The target is a ubiquitin-like domain-containing protein from Lachnospiraceae: MILVDVYVPVMDEIYDFYLDEDVEIGLLIPQIAESICQKEQSVLKGNPDALTLWKPDIRSRLMRDTTLRKAGVGSGDRLLLV

The starting binder is an antibody Fv: VH: QVQLQESGPGLVKPSETLSLTCTVSGFFDRRVQWHWVRQAPGKGLEWLGVIYSSGTTTYNTPFTSRLTISVDTSKNQFSLKLSSVTAADTAVYYCAREDYMPFDHWGQGTLVTVSS VL: EIVLTQSPDFQSVTPKEKVTITCRASQSVEIFLHWYQQKPDQSPKLLIKHASILESGIPSRFSGSGSGTDFTLTINSLEAEDAATYYCQQSENYTFTFGQGTKLEIK

Here is the predicted structure of the unmutated complex.
Amino acid sequence: MILVDVYVPVMDEIYDFYLDEDVEIGLLIPQIAESICQKEQSVLKGNPDALTLWKPDIRSRLMRDTTLRKAGVGSGDRLLLV
Amino acid sequence: QVQLQESGPGLVKPSETLSLTCTVSGFFDRRVQWHWVRQAPGKGLEWLGVIYSSGTTTYNTPFTSRLTISVDTSKNQFSLKLSSVTAADTAVYYCAREDYMPFDHWGQGTLVTVSS
Amino acid sequence: EIVLTQSPDFQSVTPKEKVTITCRASQSVEIFLHWYQQKPDQSPKLLIKHASILESGIPSRFSGSGSGTDFTLTINSLEAEDAATYYCQQSENYTFTFGQGTKLEIK
Repeated sequence: MILVDVYVPVMDEIYDFYLDEDVEIGLLIPQIAESICQKEQSVLKGNPDALTLWKPDIRSRLMRDTTLRKAGVGSGDRLLLV
Repeated sequence: QVQLQESGPGLVKPSETLSLTCTVSGFFDRRVQWHWVRQAPGKGLEWLGVIYSSGTTTYNTPFTSRLTISVDTSKNQFSLKLSSVTAADTAVYYCAREDYMPFDHWGQGTLVTVSS
Repeated sequence: EIVLTQSPDFQSVTPKEKVTITCRASQSVEIFLHWYQQKPDQSPKLLIKHASILESGIPSRFSGSGSGTDFTLTINSLEAEDAATYYCQQSENYTFTFGQGTKLEIK
């Protein structure tokens, strides 16, 4: 489990997440989106499968078929969900 | 709450080194990135380079041989050195903070004139 | 290098009118396009981040739209204090680039 901040531009908010760094990112993205929808009591428009996760300090998209650990994401890192 | 302030000499002779410091007041966030941008009189904005709190740097291609950016986290400062200056390096120099990609805070800018 | 081309370079406009400024990228920058306002003798100020998100403290008459290569900054009902130069900037690549700028003057 790692602690990361996730900025979501459409909400203009930063959310803290404890994420399993060994779970595939393609499975994490829907979990992150669901948690935000529940917290905000709203629906993110569009298909959750169209969301992408980025590491903004290196300006790199995190691929859905890898893990946060393999992508070099650790606790204290900041992510962008668009 | 976060403020950036450039300091350094306003006049530099040709062939010498331009040296500036940006002082960050408020929270010195180690997760953001620190940039230098310049603007020649009457011209547009030109990105020079970025430094991370780790000391890792990336420079705009035309400046890779002349530009050095450094950071001193104990003083909440980052600095620019541009060697072998010419009149073409006359510009207003800005320091800026990058937070989640856009530059959300800018210094007031300092004019550096390269002249004999 | 990603080249950003703004249009127009210069525009003289009447107060209370709608103003549209465009920025075209030479390749896709997705939504990683930002807009800055620079008044004479001042530093740039962030207006719009991530193509369409208004920065805190910026008047609601400013808006942004677009994705990929074509982006628009809109000022609804222009005010006198909006006389400035506007820059787009991309952050999708290893290097950052700015558009050449669009200068707005008030009639």

The site combines nonpolar side chains, including Tyr7, Pro9, Ile14, Trp54, Pro56 and Leu80, with charged ones, notably Asp5, Asp12, Arg59, Arg61 and Arg78. Binder residues are marked VH or VL, and unmarked residues are the target's. Numbering is sequential along each chain. All structures and changes in binding described here come from computation, not experiment.

Problem 1. VH Tyr100 rests against Tyr7, Ile14, Pro56 and Arg78, while VL Glu92 grazes Trp54 and Arg59. What does VH Tyr100Lys/VL Glu92Trp do?

Solution. Predicted affinity decreases sharply, and the model cannot place the binder reliably. Trading a well-surrounded ring for a positive charge near Arg78 is a plausible cause, though the tryptophan may contribute.

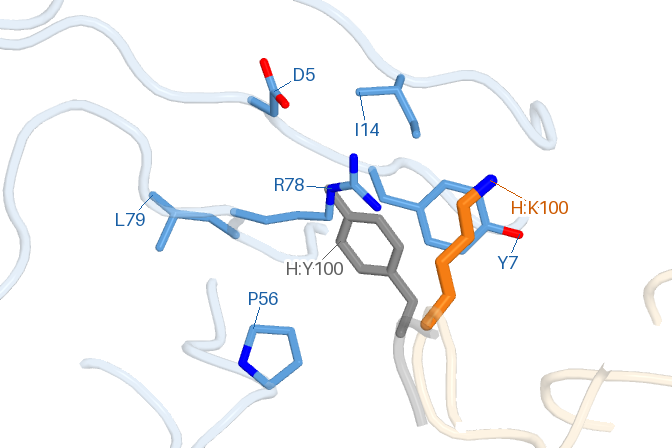
VH Tyr100Lys near Tyr7, Ile14 and Arg78, with the old side chain gray, the new one orange and target residues blue. Throughout, dashed lines are the polar contacts of just the one model drawn; the description keeps to bonds found in a majority of the models.

Problem 2. VH Val32 brushes Arg78, and VL Asn93 brushes Arg59. How does VH Val32Trp/VL Asn93Leu compare with the start?

Solution. It is a far poorer predicted binder. No dependable structure emerges to explain why, but tryptophan may be too bulky here.

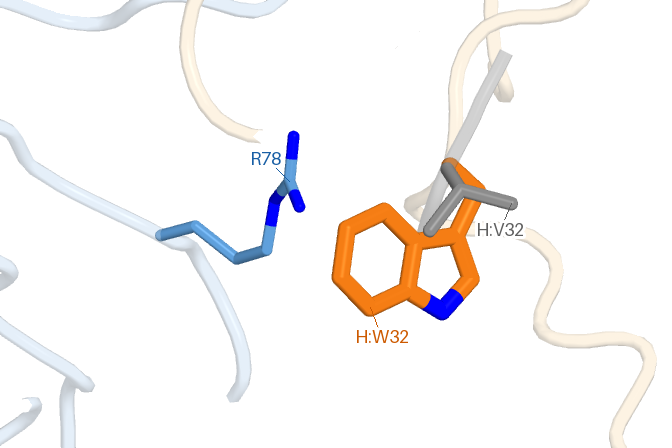
VH Val32Trp beside Arg78.

Problem 3. VL Ile53 lies against Pro9 and Asp12, and VL Asn93 just reaches Arg59. What follows from VL Ile53Phe/VL Asn93Glu?

Solution. It underperforms the start in silico. The phenylalanine touches Pro9 and Val10, and the glutamate still only skims Arg59. VH Tyr100 gains a hydrogen bond to Arg78, while VH Tyr52 loses one to Arg59. The larger ring may shift the fit.

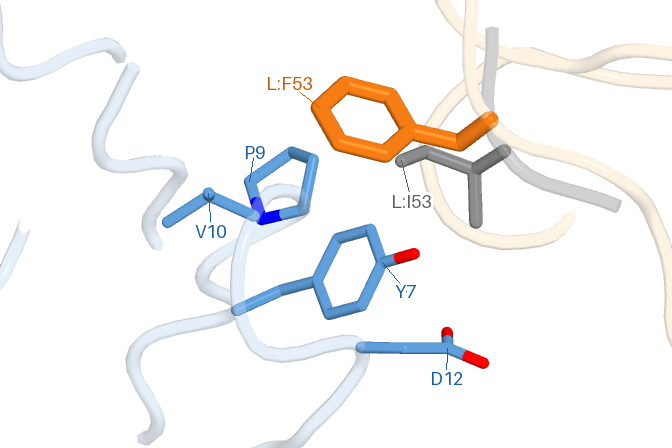
VL Ile53Phe near Pro9, Val10 and Asp12.

Problem 4. VH Tyr100 sits among Tyr7, Ile14, Pro56 and Arg78, and VL Glu92 hardly engages Trp54 or Arg59. How does VH Tyr100Phe/VL Glu92Leu fare?

Solution. Predicted affinity increases, making this the best design so far. Phenylalanine keeps the tyrosine's neighbours, leucine settles against Trp54, and VL Tyr94 gains contact with Ile58. Both replacements may suit their nonpolar surroundings better, but their contributions cannot be separated.

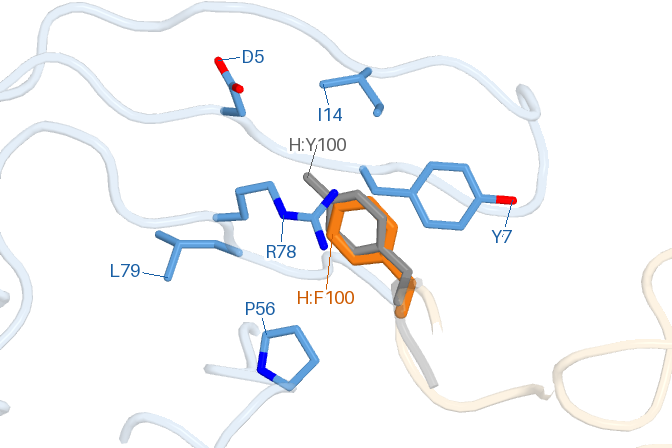
VH Tyr100Phe among Tyr7, Ile14, Pro56 and Arg78.

Problem 5. In the new design's CDR-H3, VH Asp99 forms a salt bridge with Arg78, and VH Phe100 covers the patch around Ile14. What is the effect of VH Asp99Trp/VH Phe100Glu?

Solution. By the model, the variant is much less likely to bind, and its placement is uncertain. Removing the salt bridge while putting a charge against nonpolar groups probably costs too much.

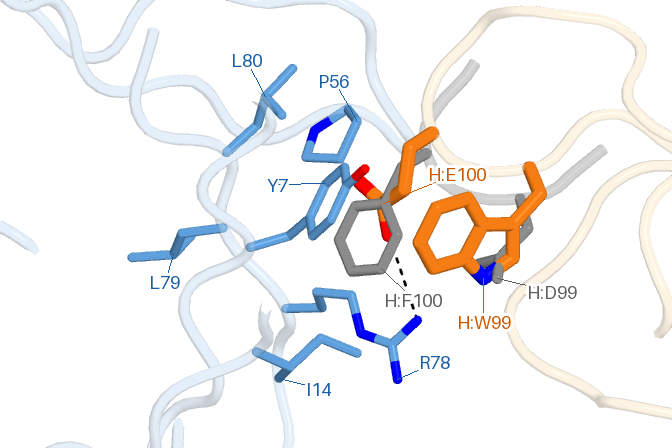
VH Asp99Trp/VH Phe100Glu near Tyr7, Ile14 and Arg78.

Problem 6. VH Phe100 contacts Tyr7, Ile14, Pro56 and Arg78, and VL Ile53 contacts Pro9. What about VH Phe100Trp/VL Ile53Leu?

Solution. This is a poorer predicted binder than the best design so far. Tryptophan also reaches Leu79 and leucine adds Asp12, but VH Met101 leaves Arg59 and VL His50 trades Leu80 for Tyr7. The bigger ring may displace its neighbours.

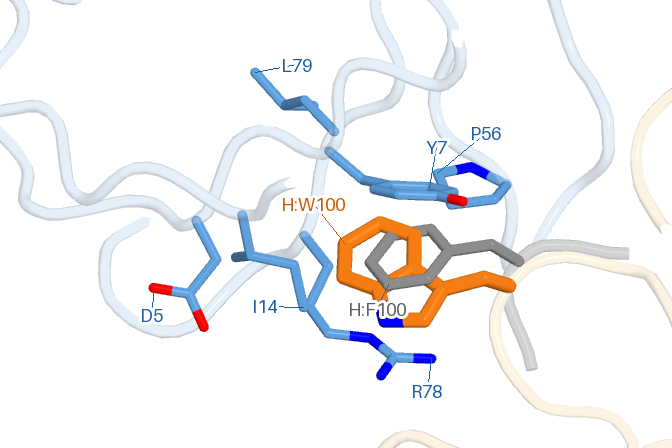
VH Phe100Trp near Tyr7, Ile14 and Leu79.

Problem 7. VH Val32 grazes Arg78, and VH Asp99 pairs with its charge. What happens with VH Val32Leu/VH Asp99Asn?

Solution. Predicted affinity decreases greatly. Leucine only brushes Ile14 and Arg78, while asparagine lies against Tyr7 without the salt bridge. VH Tyr52 also loses its hydrogen bond to the Asp57 backbone. The missing negative charge is a likely contributor.

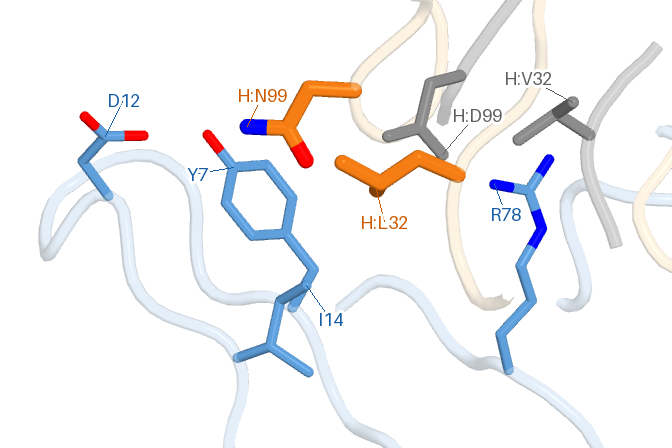
VH Val32Leu/VH Asp99Asn near Tyr7, Ile14 and Arg78.

Problem 8. VH Phe100 occupies the Ile14 patch, and VL Glu30 touches Trp54 and forms a salt bridge with Arg61. How does VH Phe100Met/VL Glu30Phe perform?

Solution. It underperforms by a wide margin in silico. Methionine exchanges Ile14 for Leu80, and VL Phe30 meets Trp54 and Val82 but cannot pair with Arg61. Hydrogen bonds from VH Arg31 to Arg78 and VH Tyr52 to Asp57 disappear. These polar losses probably outweigh the new packing.

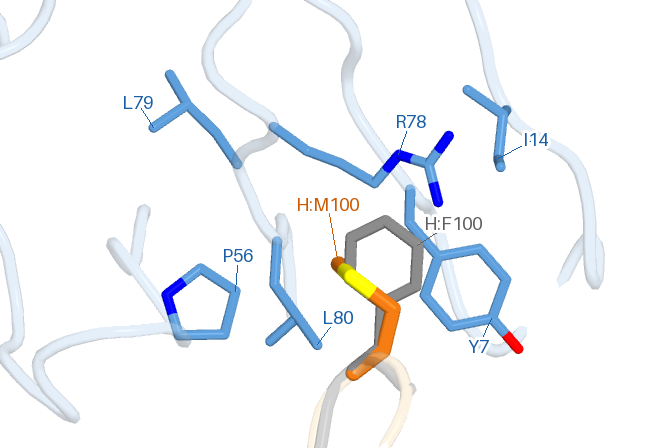
VH Phe100Met near Ile14, Arg78 and Leu80.

Problem 9. VH Phe100 covers the same patch, while VL Tyr94 leans on Ile58 and Arg59 and hydrogen-bonds to the Ile58 backbone. What does VH Phe100Asn/VL Tyr94Phe give?

Solution. The result is a much poorer predicted binder with no trustworthy bound structure. Small, polar asparagine probably cannot stand in for the ring.

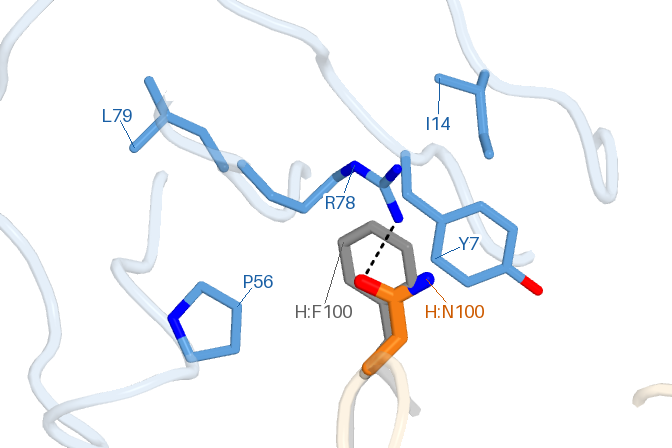
VH Phe100Asn near Tyr7, Ile14 and Pro56.

Problem 10. VL Ile53 rests on Pro9, and VL Phe96 on Arg59. How does VL Ile53Pro/VL Phe96Tyr compare?

Solution. Predicted affinity decreases. Both contacts survive, and tyrosine adds a hydrogen bond to Arg59, so the contacts do not explain the result. Proline might strain CDR-L2.

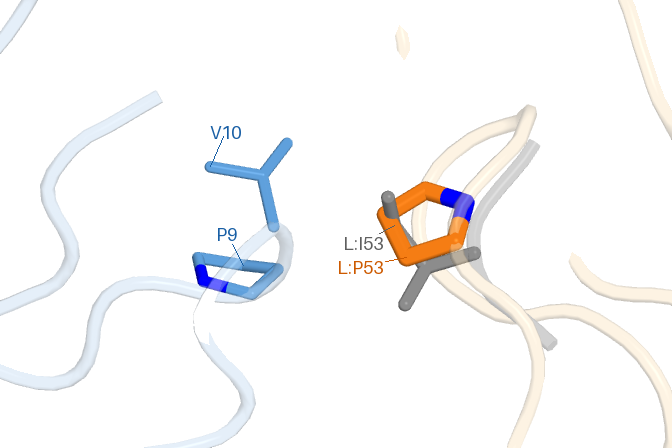
VL Ile53Pro beside Pro9 and Val10.

Problem 11. VH Phe100 still sits on the Ile14 patch, and VL Tyr94 on Ile58 and Arg59. What comes of VH Phe100Met/VL Tyr94Asp?

Solution. It is less likely to bind, by the model. Aspartate forms a salt bridge with Arg59 but gives up Ile58. Methionine again swaps Ile14 for Leu80, and the VH hydrogen bonds lost in trial 8 vanish again, suggesting that methionine disturbs the fit.

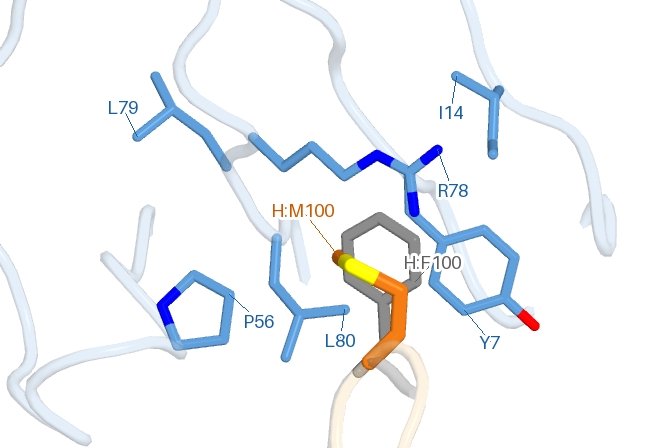
VH Phe100Met among Tyr7, Ile14, Pro56 and Leu80.

Problem 12. VH Trp34 makes no lasting target contact, and VL Ser91 skims Arg59. What does VH Trp34Arg/VL Ser91Ala do?

Solution. In silico, it underperforms. The alanine's backbone hydrogen-bonds to Arg59 and VH Arg31 bonds to the Gly76 backbone, but VH Tyr52 loses its bond to Asp57. VH Arg34 does not engage the target, so any harm from it is probably indirect, through the packing of VH itself.

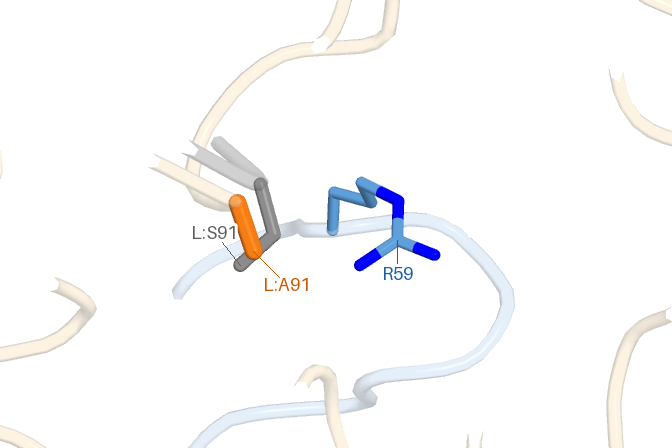
VL Ser91Ala beside Arg59.

Problem 13. VL Glu55 has no consistent partner on the target, and VL Asn93 lightly touches Arg59. How does VL Glu55Gln/VL Asn93Glu fare?

Solution. It outperforms the best design so far in silico and is carried forward. Neither position gains contacts. VL Tyr94 moves its hydrogen bond from Ile58 to Arg59, and VH Met101 leaves Arg59. Less negative charge toward Asp12 and more near Arg59 may help, although VL Asn93Glu also appeared in the poorer design of trial 3.

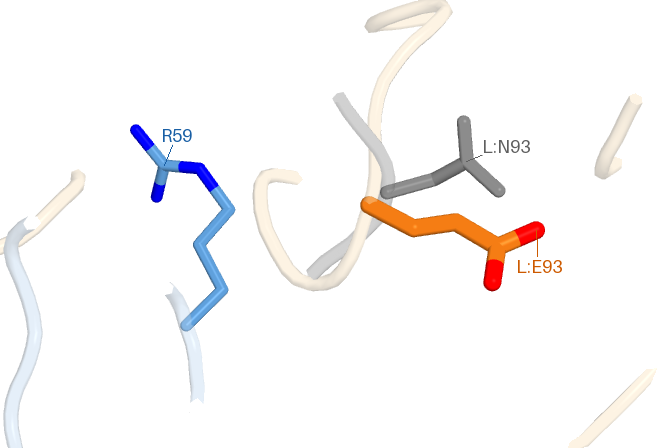
VL Asn93Glu beside Arg59.

Problem 14. VH Glu98 forms a salt bridge with Arg59, and VH Phe100 retains its usual neighbours. What follows from VH Glu98Tyr/VH Phe100Tyr?

Solution. Predicted affinity decreases steeply, and no reliable complex emerges. The starting design accommodates VH Tyr100, so suspicion falls mainly on replacing the charged glutamate with a bulky ring.

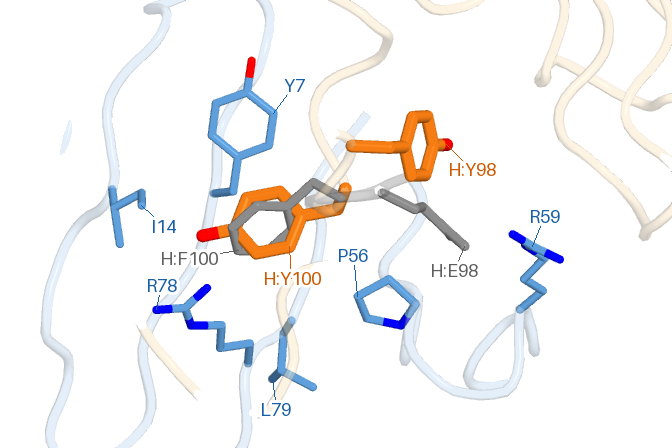
VH Glu98Tyr/VH Phe100Tyr near Ile14, Arg59 and Arg78.

Problem 15. VL Tyr94 and VL Phe96 both lie against Arg59, the tyrosine also hydrogen-bonding to it. What is the effect of VL Tyr94Phe/VL Phe96Leu?

Solution. This is a better predicted binder, and both replacements are kept. VL Phe94 stays against Arg59 without the hydrogen bond, while leucine only grazes it. VH Met101 regains Arg59, VL Ile53 trades Val10 for Asp12, and VL Lys49 loses a hydrogen bond to Tyr7. Reduced crowding around Arg59 may explain the gain.

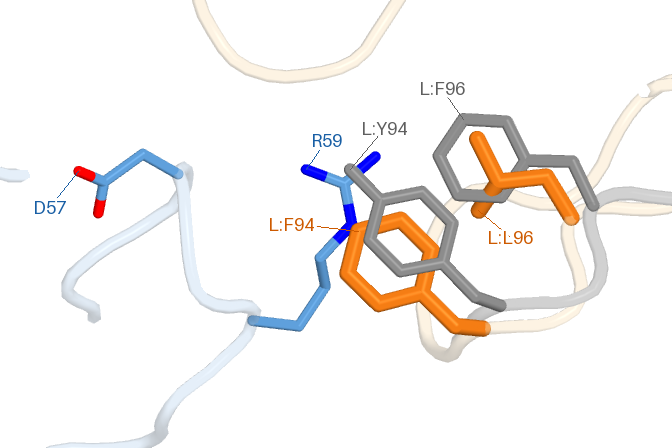
VL Tyr94Phe/VL Phe96Leu near Asp57 and Arg59.

Problem 16. VH Tyr52 rests on Asp57 and hydrogen-bonds to its backbone, while VL Leu96 brushes Arg59. What happens with VH Tyr52Ser/VL Leu96Phe?

Solution. By the model, binding becomes far less likely. Phenylalanine restores closer contact with Arg59, but serine falls short of the target. VH Gln33 picks up a hydrogen bond to the Asp57 backbone, apparently too little to replace the tyrosine. Reversing VL Phe96Leu may also contribute.

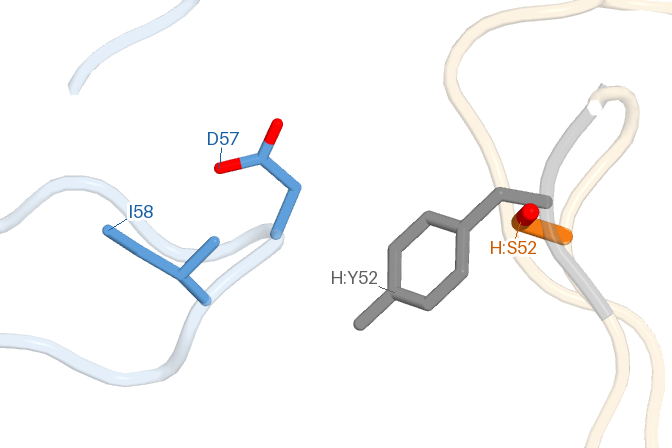
VH Tyr52Ser near Asp57 and Ile58.

The best design overall comes from trial 15 and carries VH Tyr100Phe/VL Glu55Gln/VL Glu92Leu/VL Asn93Glu/VL Tyr94Phe/VL Phe96Leu. It is a far better predicted binder than the start, with a confidently modelled interface. Its sequence is: VH: QVQLQESGPGLVKPSETLSLTCTVSGFFDRRVQWHWVRQAPGKGLEWLGVIYSSGTTTYNTPFTSRLTISVDTSKNQFSLKLSSVTAADTAVYYCAREDFMPFDHWGQGTLVTVSS VL: EIVLTQSPDFQSVTPKEKVTITCRASQSVEIFLHWYQQKPDQSPKLLIKHASILQSGIPSRFSGSGSGTDFTLTINSLEAEDAATYYCQQSLEFTLTFGQGTKLEIK

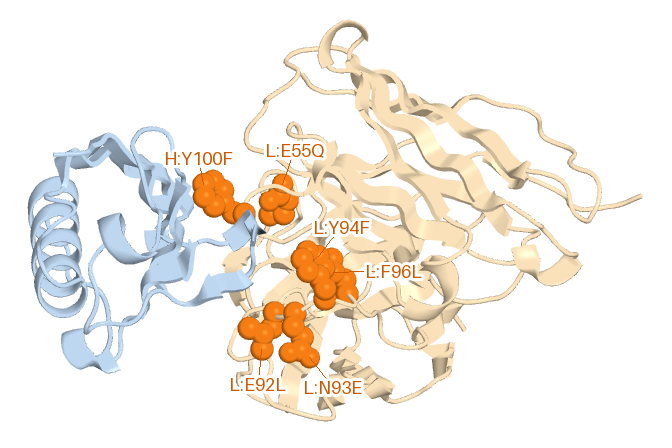
The final complex, with the target pale blue, the binder pale orange and side chains that differ from the start as orange spheres.

The predictions favor acidic side chains facing the target's arginines: VH Glu98 for Arg59, VH Asp99 for Arg78 and VL Glu30 for Arg61. The salt bridges from VH Arg31 to Asp5 and VL Lys49 to Asp12 remain but go untested. The predictions also favor phenylalanine at VH 100 on the Ile14 patch, tyrosine at VH 52 against Asp57, leucine at VL 92 against Trp54, and VL Phe94 with the smaller VL Leu96 around Arg59.

They disfavor removing those acids, shrinking VH Tyr52, enlarging VH Val32, changing VL Ile53, or placing a charged, small polar, flexible or oversized side chain at VH 100. Because every trial pairs two replacements, each preference for a single position remains an inference.